Mutations in a minibinder against a Thermoprotei aspartic protease

The site on this target, a clan AA aspartic protease of the AF_0612 family from Thermoprotei, posed a mixed chemical problem. It offered a strand edge with backbone groups free for hydrogen bonding, bordered by nonpolar side chains, a proline-containing loop and charges of both signs. The starting design, an 88-residue minibinder, met this surface mainly with its own strands. All structures and binding changes described here were computed, and none was measured experimentally.

Target sequence, possibly a single domain of the protein: MALRVRIRLRAGRREVETSALVNTGFESSAPDVAVPVEVARRLGLWPPKSARVVSADTGGGEVEMVYIEAGAEIEVEGRRASVNILVNPYIDEVLISDFLAGELGIVILDAKRGHWRFKDEETLRSSVEPQRWPRRG

Starting binder sequence: MSREEEIEVAKKNVEEIKEILRELSKLVKDGIKVLALVTVLDENGEVLYEETVAVMVPYDTPPVIRFVYGGFPVEIHFYPAEDRRYNI

The two are predicted to dock like this:
Amino acid sequence: MALRVRIRLRAGRREVETSALVNTGFESSAPDVAVPVEVARRLGLWPPKSARVVSADTGGGEVEMVYIEAGAEIEVEGRRASVNILVNPYIDEVLISDFLAGELGIVILDAKRGHWRFKDEETLRSSVEPQRWPRRG
Amino acid sequence: MSREEEIEVAKKNVEEIKEILRELSKLVKDGIKVLALVTVLDENGEVLYEETVAVMVPYDTPPVIRFVYGGFPVEIHFYPAEDRRYNI
């Protein structure tokens, strides 16, 4: 069972609103968000003029991805954070790293039923329907 | 040519360019590992198809090169690779 939250990503004057998967397997030491190429393009981040490249294990093999430090701001239910953008050409939805989920205070209550809350609130919140983006290979 | 036919040609061109880059990579003596973004464009500058490939390039490689291949404009962006690793 997967938990998805509604997010807004903003880079400069461009903005994308979409579902994002809260992925417990996306481990990071920084507030990273993995995005499909089309999301990066709509944010005006693709192709970048310059960028770093990082490697990731995906279970299906090692992939190399463009990494854009402080590439966007994320908003989830009124909470904002500066995020790094990891552009993954093999995914079709936005993924939130475990570090970022922690920074936003997202607590998974029941992944099977799609329930979560903010750490400092009692308000029960529900998973949203997935939004998928074209893959470019 | 239809849009679908253009995309199929672009895919073929990307694969051929990736193979050329891989062969040139074997010959690099003083260089750096990069992720090369190979983009084939239509006549209006819109992306028909693009893929990345990890290769070695000489240190003096420009960050972007542009040329025509198989009748279509091509851009290749080169991004230096880093050691940082993720699980996704």
């Amino acid at each position: 069972m997967a938990l998805r939250v509604r997010i807004r990503l903003r880079a400069g004057r461009r903005e994308v609103e979409t579902s994002a998967l809260v992925n417990t397997g996306f481990e990071s030491s920084a507030p990273d968000v993995a995005v499909p190429v089309e999301v990066a393009r709509r944010l005006g981040l693709w192709p970048p003029k310059s960028a770093r490249v990082v490697s990731a294990d995906t279970g299906g093999g090692e992939v190399e991805m463009v990494y854009i430090e402080a590439g966007a701001e994320i908003e989830v239910e009124g909470r904002r954070a500066s995020v790094n953008i990891l552009v993954n050409p093999y995914i079709d939805e936005v993924l939130i790293s475990d570090f970022l989920a922690g920074e936003l205070g997202i607590v998974i209550l029941d992944a099977k039923r799609g329930h979560w809350r903010f750490k400092d609130e009692e308000t029960l919140r529900s998973s949203v329907e997935p939004q998928r983006w074209p893959r470019r290979g | 040519m239809s849009r679908e036919e253009e995309i199929e040609v672009a895919k073929k061109n990307v694969e051929e360019i990736k193979e050329i880059l891989r062969e040139l990579s074997k010959l690099v003596k003083d260089g750096i590992k990069v992720l090369a973004l190979v983009t084939v464009l239509d006549e209006n500058g819109e992306v028909l198809y693009e893929e990345t490939v990890a290769v070695m390039v000489p240190y003096d490689t420009p960050p972007v090169i542009r040329f025509v291949y198989g009748g279509f404009p091509v851009e290749i962006h080169f991004y230096p690779a880093e050691d940082r690793r993720y699980n996704i």

The first variant carried Val38Ile, at a position in the binder's first strand with no lasting target contact. Predicted affinity was essentially unchanged, and the starting design was retained. Isoleucine made no lasting contact either, so its extra methyl group probably had nothing to offer the interface.

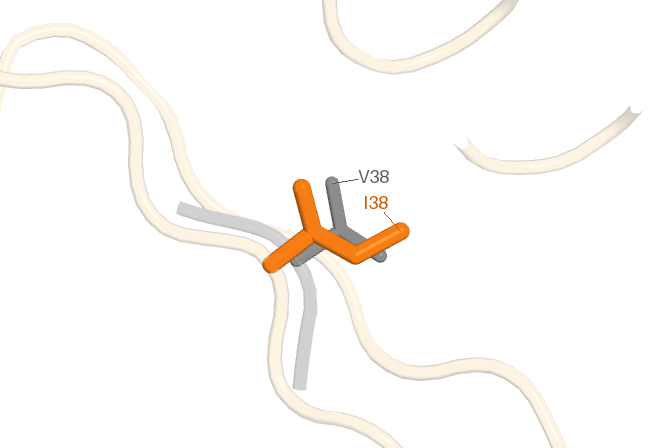
Val38Ile, with the old side chain in gray and the new in orange; target residues, blue in the close-ups, are too distant to appear here. Dashes in these pictures mark polar contacts in a single prediction; the discussion ignores those that don't recur across predictions.

Glu50Met replaced a second-strand glutamate that formed a salt bridge with target Arg41 and a hydrogen bond to target Trp46. The mutation was computed to be unfavorable and was dropped. No reliable bound arrangement emerged, plausibly because methionine cannot reproduce the polar interactions of a carboxylate.

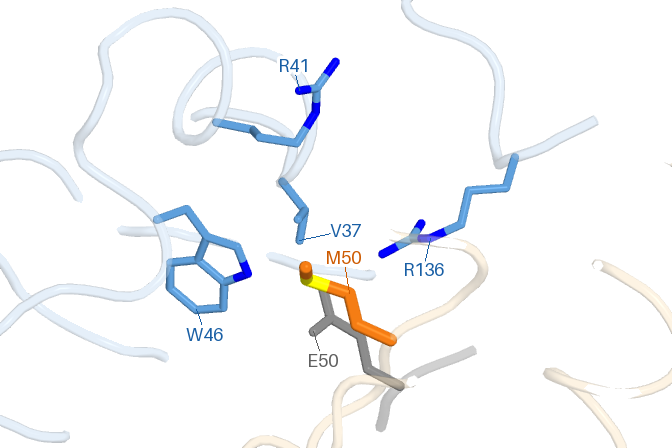
Glu50Met with target Val37, Arg41, Trp46 and Arg136.

In a binder loop, Ala81Phe enlarged a residue that only grazed target Val53. This variant was predicted to bind far better and became the best design so far. The ring rested against target Val53 and Glu64, probably burying surface that alanine left open. Nearby, binder Pro80 gained contact with target Arg52, while binder Glu82 lost its salt bridge to that arginine.

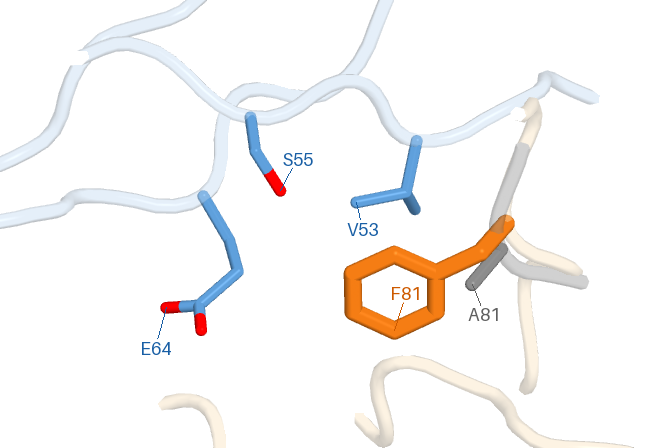
Ala81Phe with target Val53, Ser55 and Glu64.

With Phe81 in the binder, Thr52Lys altered a second-strand residue that had no persistent target partner. It was expected to reduce affinity, so threonine stayed. The lysine merely brushed target Glu64 and Pro89, and binder Tyr86 lost contact with target Met65. These small shifts did not clearly explain the result.

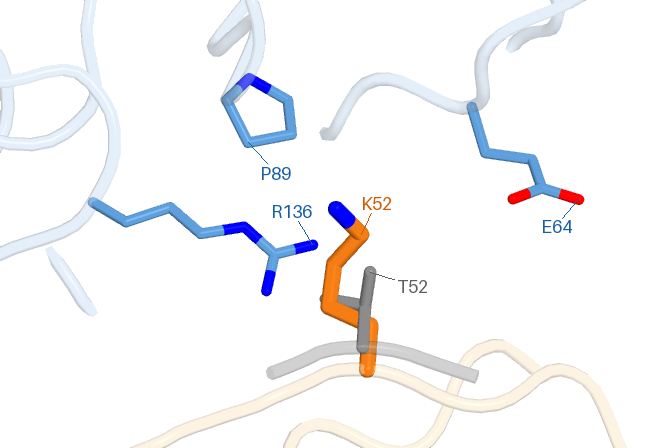
Thr52Lys with target Glu64, Pro89 and Arg136.

Tyr86Lys changed the binder's fifth strand. The tyrosine lay against target Phe26, Asp32, Val54, Ala56, Met65 and Leu86, hydrogen-bonded to Asp32, and paired its backbone with target Ser55 and Asp57. Predicted binding was worse, and the variant was set aside. Lysine held no stable contact, and neighboring binder Arg85 lost its salt bridges to target Asp57 and Glu62. A flexible, charged chain seemed a poor substitute for a ring in this largely nonpolar pocket.

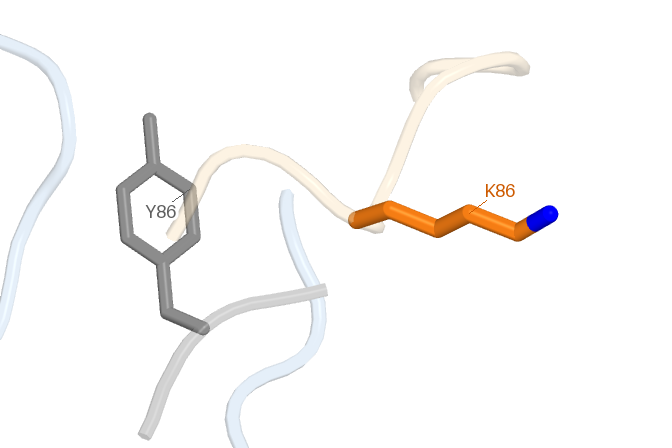
Tyr86Lys, with the old binder overlaid on the new pose and no target residue near enough to draw.

Glu82Ile came next, at a loop position held to target Val53 by a backbone hydrogen bond. The change was computed to be neutral and was not kept. Isoleucine preserved that bond, which needs no particular side chain, and added packing against target Arg52 and Val54 without evident benefit.

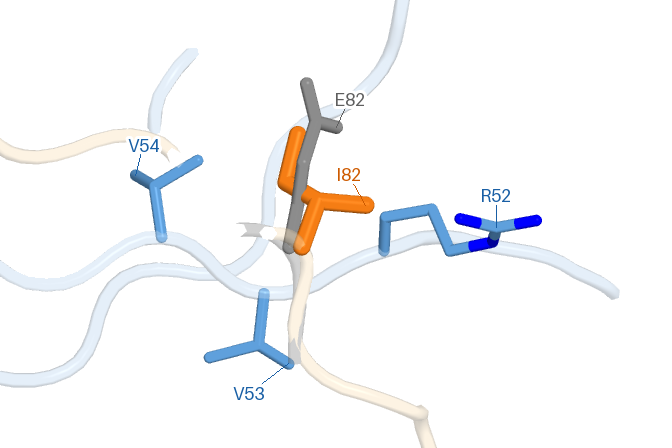
Glu82Ile with target Arg52, Val53 and Val54.

Glu51Asp shortened a second-strand side chain that made only glancing contact with target Arg136. The mutation was expected to enhance affinity and joined Phe81 in the best design so far. Aspartate formed a salt bridge with that arginine. Since the charge was the same, the shorter chain probably placed the carboxylate better.

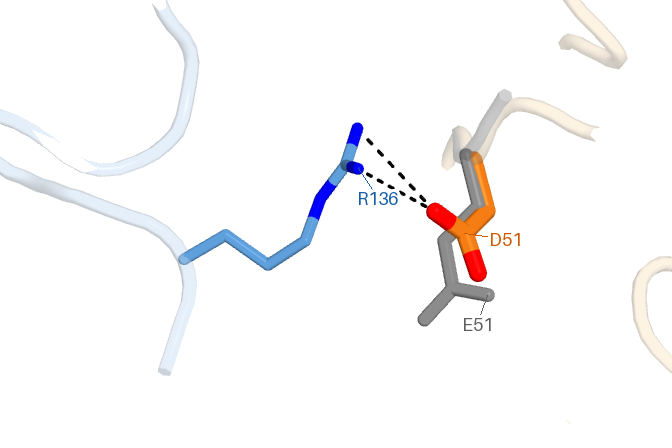
Glu51Asp with target Arg136.

On the same strand, Tyr49Asp replaced a residue with no regular target contact. Predicted affinity stayed about level, and tyrosine was retained. The new aspartate also formed a salt bridge with target Arg136, which may have had little to gain from another acid while paired with binder Asp51.

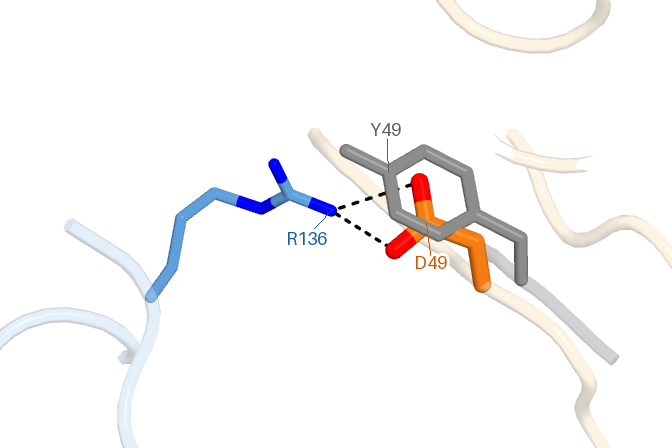
Tyr49Asp with target Arg136.

Glu50Gln put an amide in place of the carboxylate that engaged target Arg41 and Trp46. The variant was predicted to bind worse and was discarded. Glutamine hydrogen-bonded to both residues but could not form the salt bridge, suggesting that the charge itself mattered.

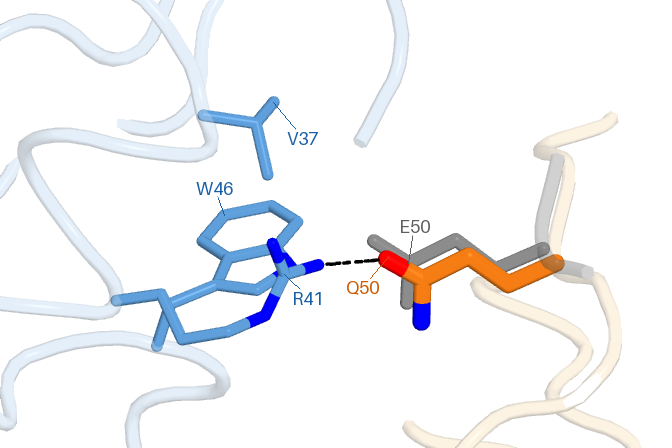
Glu50Gln with target Val37, Arg41 and Trp46.

Glu82Ile was then tried in the binder carrying Asp51, where the glutamate still shared a backbone hydrogen bond with target Val53. Once more, computed binding hardly moved, and glutamate stayed. Isoleucine again kept the bond and leaned on target Arg52 and Val54, so added contact alone was no guide to predicted affinity.

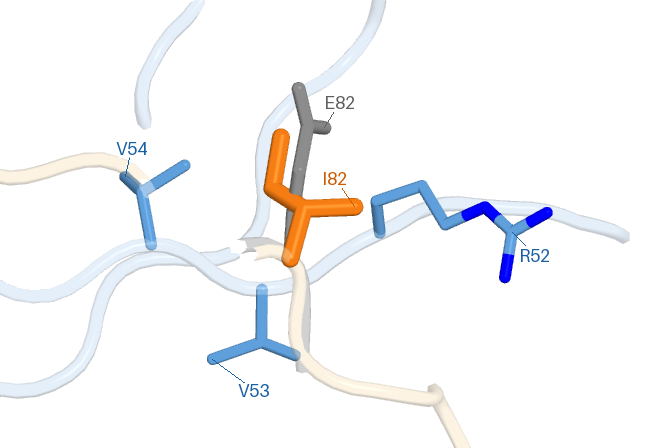
Glu82Ile in the Asp51 binder, with target Arg52, Val53 and Val54.

One variant combined Leu37Ala and Phe81Leu. Binder Leu37, in the first strand, touched target Trp46, while Phe81 covered target Val53 and Glu64 and made a backbone hydrogen bond to target Arg52. The pair was computed to be strongly unfavorable and was rejected. The binder could not be placed on the target with confidence. Both mutations removed nonpolar bulk, a likely cause, but their shares could not be separated.

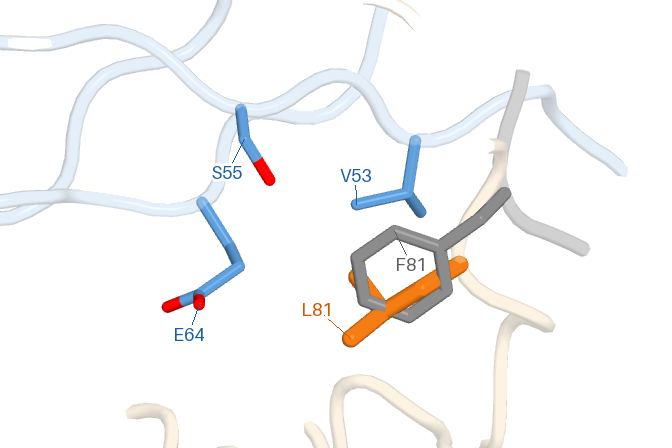
Phe81Leu, from the variant also carrying Leu37Ala, with target Val53, Ser55 and Glu64.

Arg3Tyr and His77Tyr were also made together. Binder Arg3, in the first helix, had no steady partner on the target, and His77, in the fourth strand, rested on target Pro47. No appreciable change in affinity was predicted, and neither was adopted. Binder Tyr3 stayed out of the interface and Tyr77 met the same proline, apparently doing much the same job as histidine.

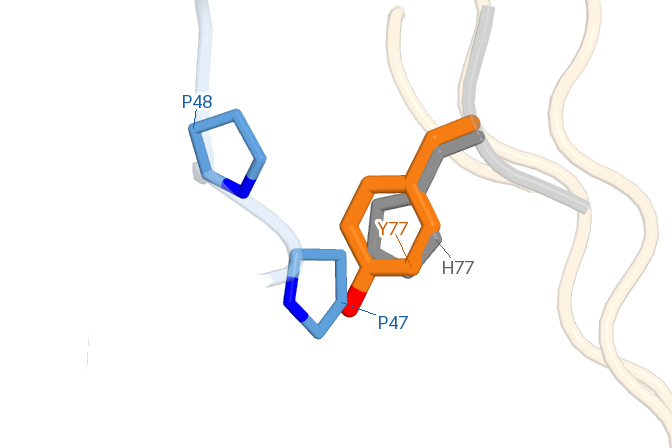
His77Tyr, from the variant also carrying Arg3Tyr, with target Pro47 and Pro48.

Phe81Ile exchanged the ring lying over target Val53 and Glu64 for a branched aliphatic chain. Affinity was expected to fall, so phenylalanine remained. Isoleucine reached only Val53 and lost the backbone hydrogen bond to target Arg52, although binder Glu82 regained its salt bridge there. The position seemed to need the breadth of a ring as well as nonpolar character.

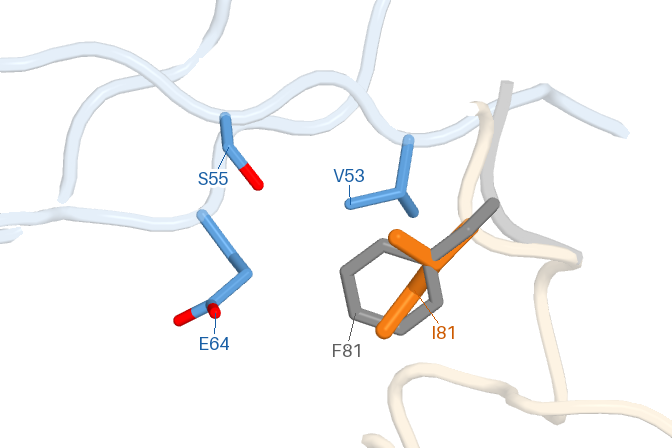
Phe81Ile with target Val53, Ser55 and Glu64.

In the fourth strand, Tyr79Val replaced a residue that contacted target Pro48, Ser50 and Ala51 and hydrogen-bonded to the Pro48 backbone. This variant was predicted to bind far worse and was not kept. Valine touched target Ala51, Arg52 and Val53, probably being too short to reach the proline and lacking a hydroxyl to bond with it. Binder Tyr86 also lost packing against target Phe26 and Asp32, suggesting a wider disturbance.

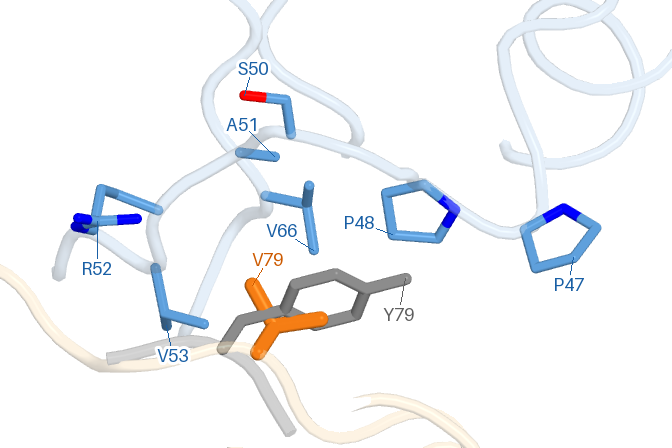
Tyr79Val with target residues including Pro48, Ser50, Ala51, Arg52 and Val53.

Leu35Met changed a first-strand residue seated against target Val53 and Glu64. It was computed to be unfavorable, and leucine stayed. Methionine kept only the Val53 contact, and binder Tyr86 again lost packing against target Phe26 and Asp32. The branched leucine may have filled this space better than a flexible, unbranched chain.

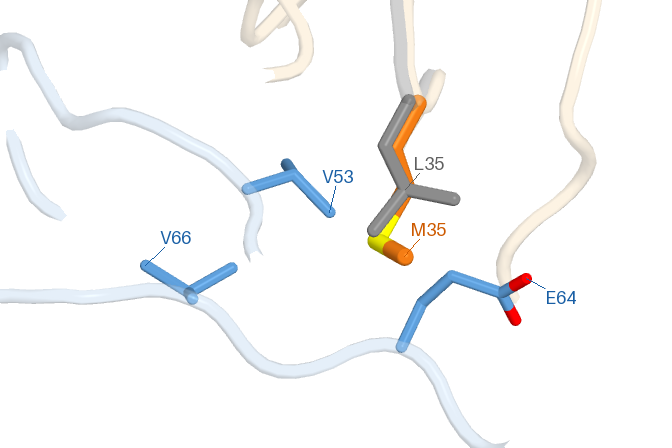
Leu35Met with target Val53, Glu64 and Val66.

Tyr79Ile returned to the tyrosine that lay along target Pro48, Ser50 and Ala51. The mutation was expected to reduce affinity and was left out. Isoleucine contacted target Pro48, Ala51, Arg52 and Val53 but made no hydrogen bond. Reaching the proline may explain why it fared less badly than valine, while both lacked the ring and its hydroxyl.

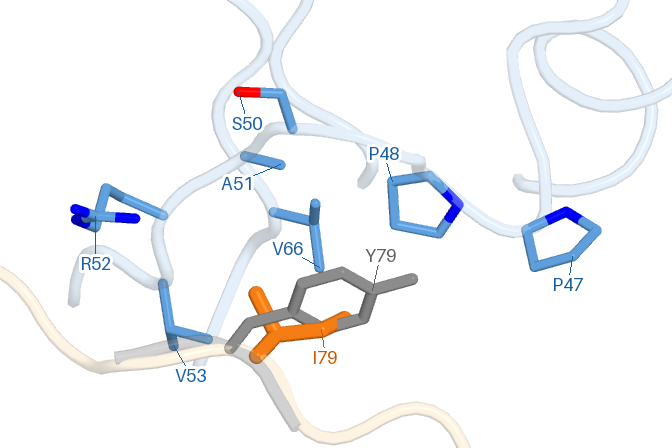
Tyr79Ile with target residues including Pro48, Ser50, Ala51, Arg52 and Val53.

Glu50Ala cut the partner of target Arg41 and Trp46 back to a methyl group. A large loss of affinity was predicted, and glutamate was retained. In a shifted pose, alanine touched target Pro47 and made a backbone hydrogen bond to target Trp46, while binder His77 and Tyr79 lost hold of target Pro47 and Pro48, respectively. As with methionine and glutamine, the missing salt bridge was the likely cause.

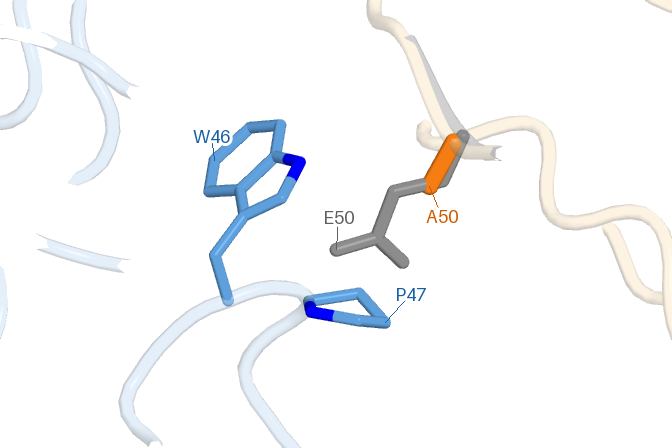
Glu50Ala, with the old binder overlaid on the new pose, beside target Trp46 and Pro47.

Thr39Gln was paired with His77Trp. Binder Thr39, in the first strand, had no sustained target contact, and His77 touched target Pro47. The variant was predicted to bind better, and both mutations were kept. Glutamine reached Pro47, tryptophan spread across target Pro47, Pro48 and Lys49, and binder Glu50 added packing against target Trp46. Fuller coverage of this loop probably helped, as aromatic faces pack well against prolines, but neither mutation was tested alone.

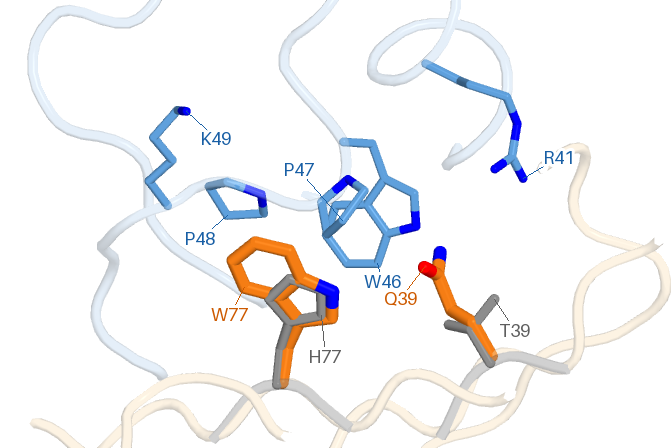
Thr39Gln and His77Trp with target Arg41, Trp46, Pro47, Pro48 and Lys49.

The best design overall carried Thr39Gln, Glu51Asp, His77Trp and Ala81Phe. It was predicted to bind far better than the starting design, with a confidently modelled interface.

Final binder sequence: MSREEEIEVAKKNVEEIKEILRELSKLVKDGIKVLALVQVLDENGEVLYEDTVAVMVPYDTPPVIRFVYGGFPVEIWFYPFEDRRYNI

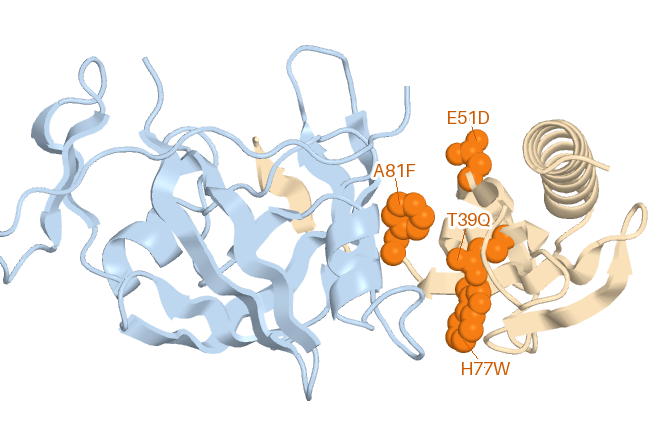
The final complex, with the target in pale blue, the binder in pale orange and side chains that differ from the start as orange spheres.

Taken together, the predictions favored a binder that paired its backbone with target Val53, Ser55 and Asp57 and surrounded that pairing with aromatic side chains. Binder Tyr86 filled the pocket around target Phe26 and Asp32, binder Phe81 covered target Val53 and Glu64 alongside the binder's branched Leu35, and binder Tyr79 supplied a ring and a hydrogen bond to target Pro48. Binder Leu37, Gln39 and Trp77 covered the target loop from Trp46 to Lys49, though their separate contributions remained unresolved.

The predictions also favored two well-placed acids on the binder, Glu50 for target Arg41 and Asp51 for target Arg136. They argued against neutral residues at binder position 50, smaller aliphatic residues at 79 or 81, methionine at 35, and lysine at 52 or 86. A further acid at 49 or extra nonpolar contact at 82 brought no computed gain.